Side-chain replacements in a nanobody designed against aspartate 1-decarboxylase

A histidine on a strand of aspartate 1-decarboxylase from Gynuella sunshinyii was the landmark of this site, approached by both CDR1 and CDR3 of the starting nanobody. All structures and outcomes described here came from computation, and no affinity was measured.

Target sequence: MLKAKLHQARVTHSMTDQEGACAIDGNLLDMAGLREYEQVHIYNLESGKRFITYVVRGEEGSNIISVNSADAHKTRVGDRIVICAYGYLKDKDLDGFKPRMLYLNTDNTVSHTSNSIPVKSS

Starting nanobody: QVQLVQSGGGLVQAGGSLRLSCAASVRLSSLSKMGWYRQAPGKQRELVADIYSNGRTVYADSGKGRFTISRDNAKNTVYLQMNRLKPEDTAVYYCHALPSDPYYKGAWGQGTQVTVSS

In silico complex, binder last:
């Protein structure tokens, strides 16, 4: 099940020489309900590339999103990405389950949050 | 610690232009990005424009088509050219820099008032 999404985050750092992870502002992790070292799937909207890594807690209020290590070759600073986290739920827990979705401004502050994705009719 | 010194700003009539400058105490190559934010009275600080170390620029909708961010690496300076100014552009404008090391805090300039009279 999709448990969290950071929509259109901006890559602030792309660092091949840093140990692996995606470092994310700790406030964004808290709002999304993500723990440090959770697995994430990252989709680069600029290149169409996708990769799987884990999150590391960055400084709260920094608005950073740093893609490190080998995955840094799949991003450039200023790229728009979507960060998705998935979880396993028992069937009994699916009723009332809602993902936490953060929609980010161009500076990685939160524009709004949602627990559903609207389907446009037109 | 990165120091940012702003210049420019002031009072201008609607339809006029201003250029803001922000000089960094370090080479721009040691920064991941620089940008401009603004804060009107009673409002939250909002992004105006960013320029990344690779030269990529990003603009907020409020100034898109009217504002241009640029840099001069030799002078360690970032500029905001603001054209066709409107009264709603009245705010304190802040320069911001984000270091290339993602674990270091960003730095803010002192702010400069821009006032656009109708």
């Amino acid at each position: 099940m999709l448990k969290a999404k950071l929509h259109q985050a901006r890559v602030t750092h792309s660092m091949t020489d840093q140990e692996g992870a995606c470092a994310i502002d700790g406030n964004l992790l808290d709002m999304a309900g993500l723990r440090e070292y959770e697995q994430v799937h990252i989709y680069n909207l600029e290149s169409g590339k996708r990769f799987i890594t884990y999150v590391v807690r960055g400084e709260e209020g920094s608005n950073i999103i740093s893609v490190n290590s080998a995955d840094a070759h799949k991003t450039r600073v200023g790229d728009r990405i979507v960060i998705c986290a998935y979880g396993y739920l028992k069937d009994k827990d699916l009723d009332g389950f809602k993902p936490r979705m953060l929609y980010l401004n161009t500076d990685n502050t939160v524009s709004h949050t949602s627990n559903s994705i609207p389907v446009k009719s037109s | 610690q990165v120091q940012l010194v702003q210049s420019g700003g002031g009072l201008v009539q609607a339809g006029g232009s201003l250029r803001l400058s922000c000089a960094a105490s370090v080479r721009l190559s040691s920064l991941s990005k620089m940008g401009w934010y603004r804060q009107a009275p009673g409002k939250q600080r909002e992004l105006v424009a960013d320029i990344y170390s690779n030269g990529r620029t990003v603009y907020a909708d409020s100034g898109k088509g009217r504002f241009t961010i640029s840099r001069d690496n030799a002078k360690n300076t970032v500029y905001l050219q603001m054209n066709r100014l409107k009264p709603e552009d009245t705010a304190v404008y802040y320069c911001h820099a984000l270091p290339s090391d993602p674990y270091y805090k960003g730095a803010w300039g002192q702010g400069t008032q821009v006032t656009v009279s109708s």

Residues are numbered sequentially along each chain, without an antibody scheme. Each round modified the reference, meaning the best design so far, and was compared with it.

Round 1 combined Ser32→Asp in CDR1 with Ser100→Gly in CDR3. Ser32 had hydrogen-bonded to the backbone of target Thr12 and packed against that histidine, His13, while Ser100 only grazed target His13 and Met15. The result was a large predicted loss, and both were discarded. No reliable pose emerged. A charge beside the target backbone or a looser CDR3 could have been responsible.

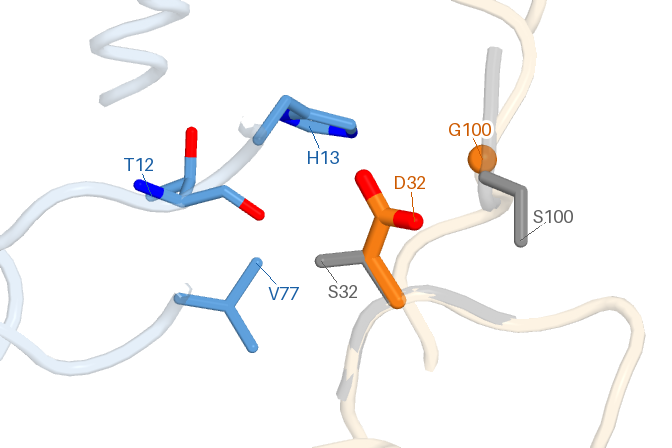
Ser32→Asp and Ser100→Gly laid onto the earlier pose near target Thr12, His13 and Val77, with old side chains gray, new ones orange and target residues blue. Here and below, any dashes link polar atoms that lie close in one sampled model; the description keeps to bonds found in a majority of the models.

Round 2 tested Val58→Trp in CDR2, where valine had rested against target Arg10 and Thr106. Predicted affinity increased, and the variant became the reference. Trp58 packed on Thr106 alone, and binder Leu47 lost contact with target Asp107. However, binder Tyr37 gained a hydrogen bond to Asp107, and target Arg10 gained a salt bridge with binder Asp50 and a hydrogen bond with binder Tyr52. The bulky ring may have helped by settling these neighbors into better positions.

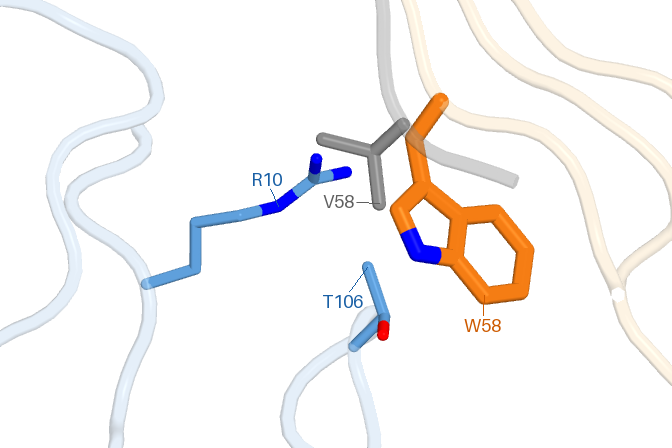
Val58→Trp with target Arg10 and Thr106.

In round 3, Asp101→Asn altered a CDR3 residue that had only brushed target His13. This variant outperformed the reference in silico and succeeded it. Asn101 lightly touched His13 and Gln18, while binder Tyr103 packed against target Gln18 and Ala23. Removing a negative charge plausibly suited a region containing target Glu19 and Glu59.

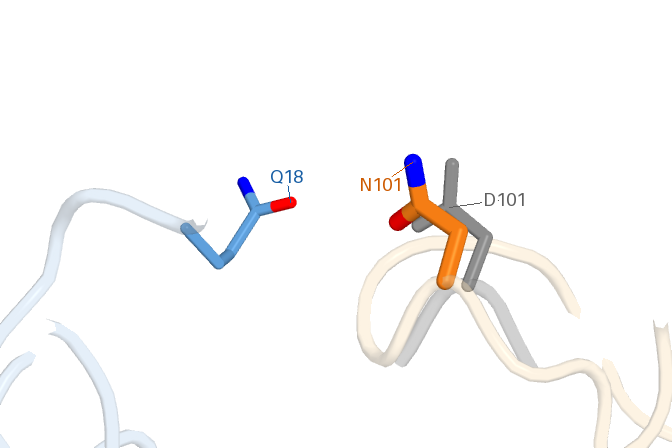
Asp101→Asn with target Gln18.

Round 4 introduced Ser32→His, replacing the serine that bonded to the target's Thr12 backbone and lay against His13. Predicted affinity fell sharply, so serine stayed. The variant could not be placed with confidence. Together with round 1, this suggested a tight space suited to a small hydroxyl-bearing side chain.

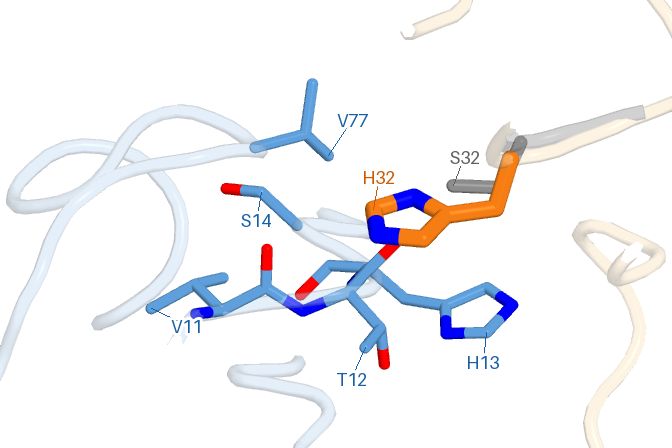
Ser32→His laid onto the earlier pose, with target Val11, Thr12, His13, Ser14 and Val77.

Round 5 made the CDR3 replacement Pro102→Ser. The proline had packed against target His13, Met15 and Ser66. A large predicted loss followed, and the reference stood. No dependable pose was found, perhaps because serine supplied neither the ring's nonpolar surface nor its restraint on the loop.

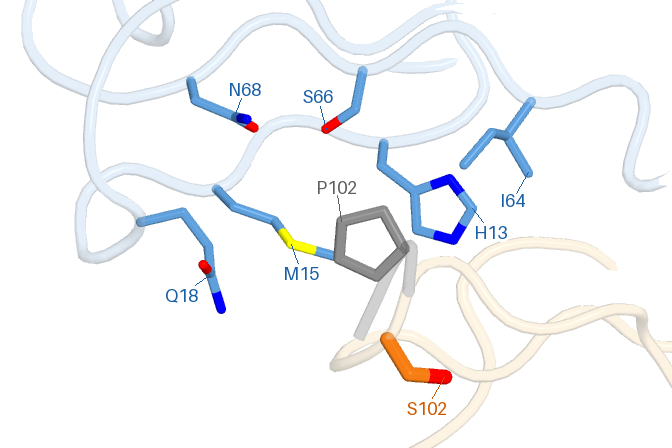
Pro102→Ser with target His13, Met15, Gln18, Ile64, Ser66 and Asn68.

Round 6 examined Tyr52→Asn in CDR2. The tyrosine had covered target Arg10, Thr12, Val77 and Gly78, hydrogen-bonding to Arg10 and the Val11 backbone. The variant underperformed severely in silico and was dropped. Its pose was uncertain, and a short amide probably could not cover the surface that the ring had occupied.

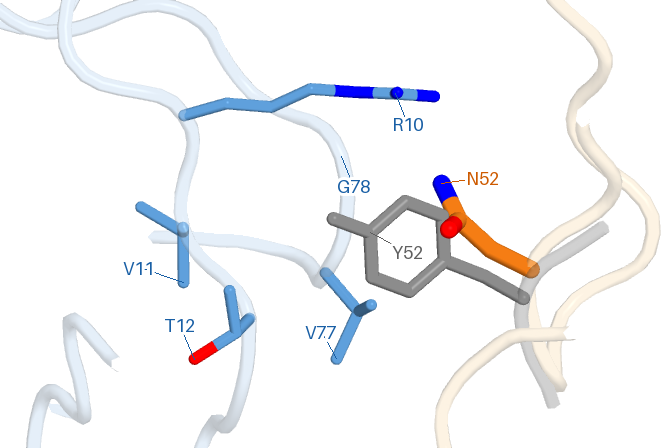
Tyr52→Asn with target Arg10, Val11, Thr12, Val77 and Gly78.

Round 7 paired Asn54→Asp in CDR2 with Ser100→Gln. Asn54 had packed on target Val77 and hydrogen-bonded to its backbone, whereas Ser100 lay at the fringe of His13 and Met15. Predicted affinity decreased steeply, and neither was kept. With no credible pose, the cause stayed unresolved: aspartate lacks the amide's hydrogen-bond donor, and glutamine might have crowded CDR3.

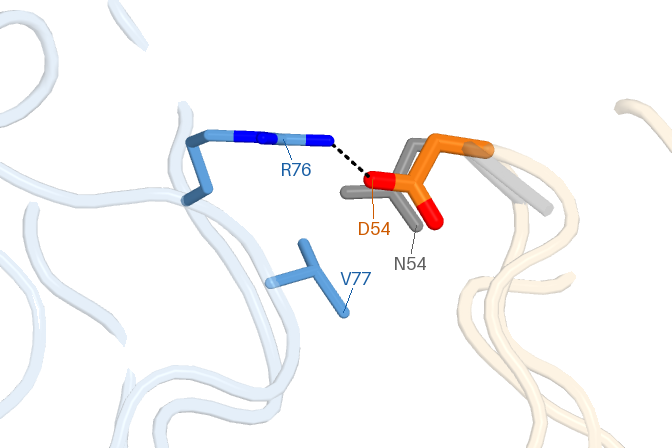
Asn54→Asp with target Arg76 and Val77.

Round 8 tested Arg56→Lys in CDR2. The arginine had formed salt bridges with target Glu46 and Asp79, bonded to the Val77 backbone and packed on Gly78, although it sat near the like-charged Arg76. The outcome was a predicted loss, and arginine remained. Lys56 kept the Asp79 bridge and Gly78 packing and bonded to the Gly78 backbone, but no longer engaged Glu46 or Val77. It may have retained the cost of a positive charge here with less compensation.

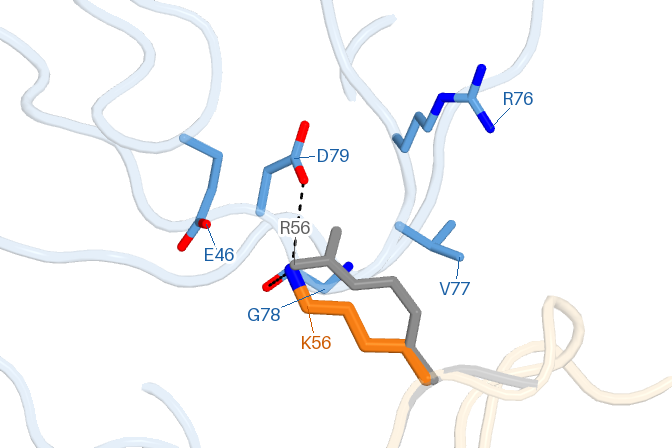
Arg56→Lys with target Glu46, Arg76, Val77, Gly78 and Asp79.

Round 9 brought together Pro102→Gln and Tyr103→Ala. Pro102 had contacted target His13, Met15 and Ser66, and Tyr103 had packed on Gln18 and Ala23 while bonding to the Glu19 backbone. The pair fell far below the reference in predicted affinity and was set aside. No trustworthy pose remained. Losing both rings probably stripped CDR3 of much of its packing, though their shares could not be separated.

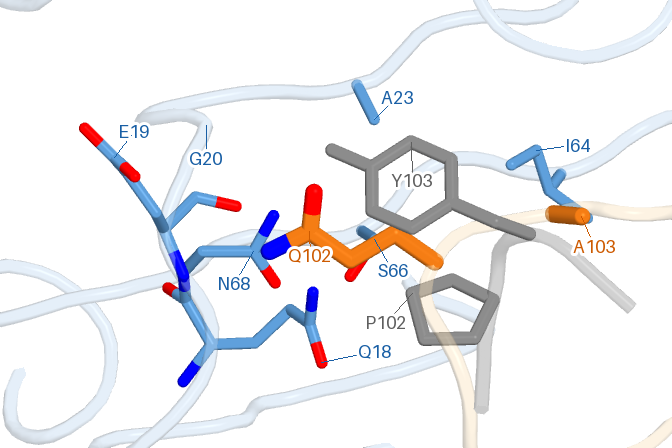
Pro102→Gln and Tyr103→Ala laid onto the earlier pose, with target Gln18, Glu19, Gly20, Ala23, Ile64, Ser66 and Asn68.

Round 10 combined Lys33→Leu in CDR1 with Tyr52→Phe. Lys33 had placed its positive charge near target Arg10, and Tyr52 had packed across the Arg10 patch, bonding to that residue and the Val11 backbone. A predicted gain made this variant the reference. Leu33 only skimmed Arg10. Phe52 preserved the packing on Arg10, Thr12, Val77 and Gly78 without the hydrogen bonds, and binder Asn54 lost its bond to Val77. Relief of charge repulsion was a plausible explanation, but neither replacement was tested alone.

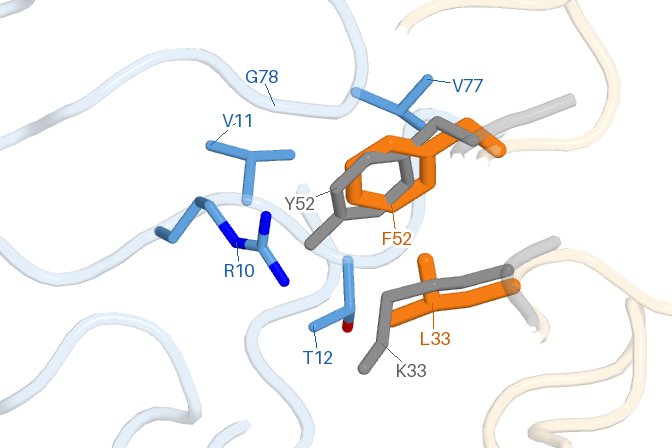
Tyr52→Phe and Lys33→Leu with target Arg10, Val11, Thr12, Val77 and Gly78.

In round 11, Leu33→Phe enlarged the side chain that had just skimmed target Arg10. Predicted affinity dropped markedly, and leucine was retained. No convincing pose was obtained. A rigid aromatic ring may have been too bulky for a space that accepted the more flexible lysine and leucine.

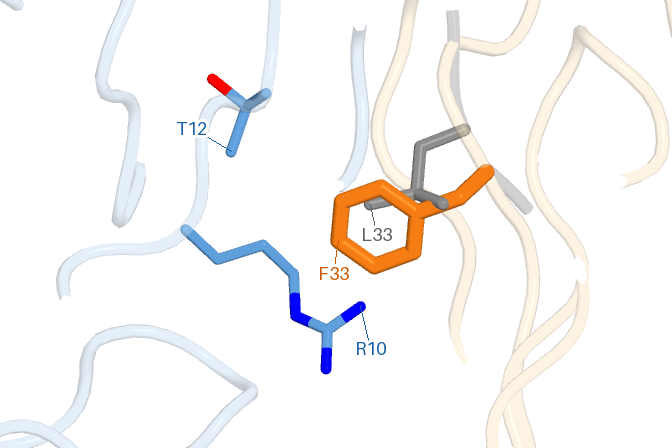
Leu33→Phe with target Arg10 and Thr12.

Round 12 tried Tyr103→Val, removing the side chain that reached target Gln18, Ala23 and the Glu19 backbone. It underperformed in silico and was not adopted. Val103 merely grazed target Glu59, and binder Pro102 exchanged its contacts with Gln18 and Ser66 for one with Met15. The tyrosine therefore seemed both to provide reach and to help position its neighbor.

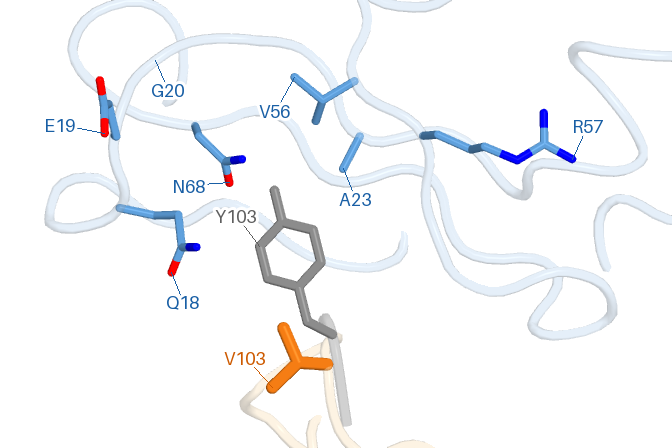
Tyr103→Val with target Gln18, Glu19, Gly20, Ala23, Val56, Arg57 and Asn68.

Round 13 tested Arg56→Thr, replacing the partner of target Glu46, Asp79, Val77 and Gly78. Predicted affinity was essentially unchanged, and the reference was kept. Thr56 made no lasting contact with the target, so the contacts alone did not explain the result. Arginine's attractions may have been offset by desolvation and repulsion from target Arg76, costs that lysine would share and threonine would largely avoid.

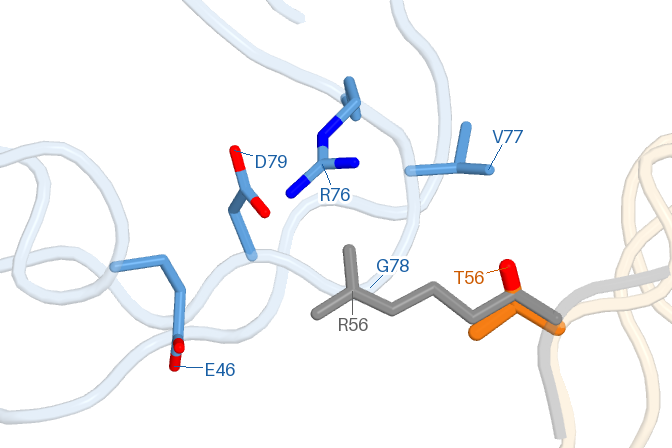
Arg56→Thr with target Glu46, Arg76, Val77, Gly78 and Asp79.

Round 14 introduced Ser100→Thr at the edge of target His13 and Met15. The two designs performed about equally in silico, and serine stayed. Thr100 touched the same residues just as lightly, suggesting that the extra methyl group was tolerated but found little to pack against.

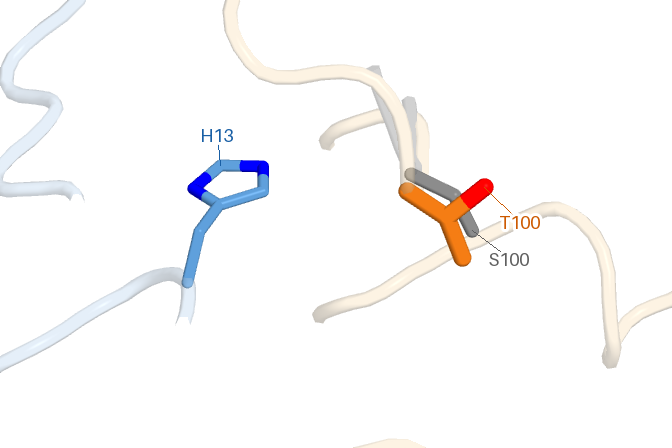
Ser100→Thr with target His13.

Round 15 examined Pro102→Asn, with the proline by then resting on target His13, Gln18 and Ser66. This produced a large predicted loss and was rejected. The pose was again unreliable. As with serine and glutamine, a polar residue apparently could not reproduce proline's shape and rigidity.

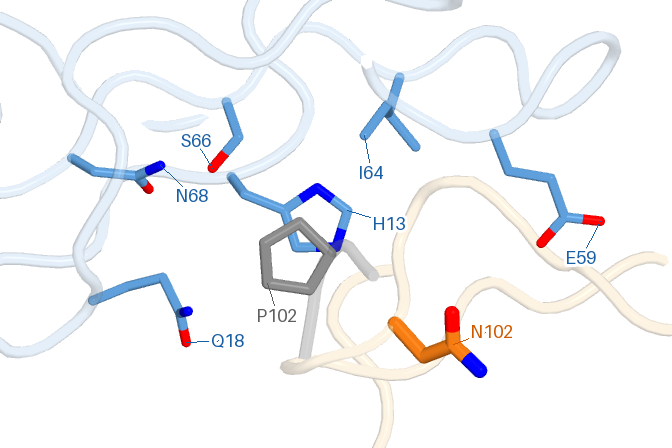
Pro102→Asn laid onto the earlier pose, with target His13, Gln18, Glu59, Ile64, Ser66 and Asn68.

Round 16 tested Leu98→Phe in CDR3, where leucine had nestled against target Thr12, His13 and Ile64. Predicted affinity decreased greatly, leaving the reference in place. The variant had no well-defined pose, possibly because the larger, flat ring did not fit among these residues.

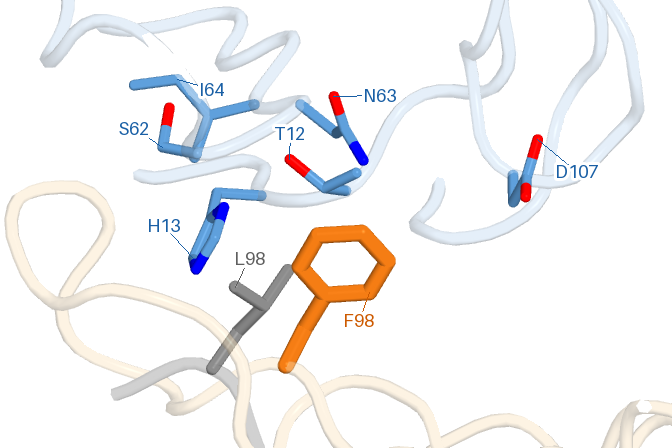
Leu98→Phe with target Thr12, His13, Ser62, Asn63, Ile64 and Asp107.

The best design was that of round 10, carrying Lys33→Leu, Tyr52→Phe, Val58→Trp and Asp101→Asn. It far outperformed the starting nanobody in silico, and its interface was predicted with confidence.

Final nanobody: QVQLVQSGGGLVQAGGSLRLSCAASVRLSSLSLMGWYRQAPGKQRELVADIFSNGRTWYADSGKGRFTISRDNAKNTVYLQMNRLKPEDTAVYYCHALPSNPYYKGAWGQGTQVTVSS

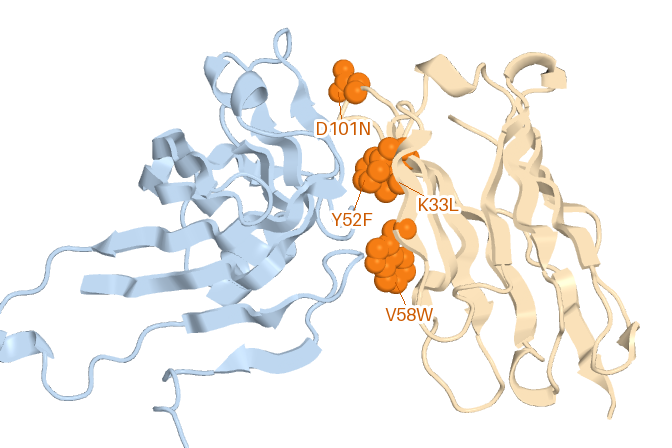
The final complex, with the target pale blue, the binder pale orange and side chains differing from the start as orange spheres.

Overall, the predictions favored a close fit around target Thr12 and His13, provided by the binder's small Ser32, aliphatic Leu98 and rigid Pro102, with a hydrogen bond from the Pro99 backbone. They also favored the long aromatic Tyr103 toward target Gln18 and Ala23, and neutral Asn101 over aspartate. Around target Arg10, the preferred arrangement was an aromatic ring at binder position 52, whose hydroxyl appeared dispensable, a salt bridge from Asp50 and a neutral, medium-sized residue at 33. Binder Trp58, Leu47 and Tyr37 covered target Thr106 and Asp107. Position 56 accepted arginine or threonine, with lysine less favored, and position 100 accepted serine or threonine. The predictions argued against added bulk at 32, 33 or 98, polar substitutes for Pro102 and loss of the rings at 52 or 103. Aspartate at 32 or 54 was also suspect, although each was tested only alongside another replacement.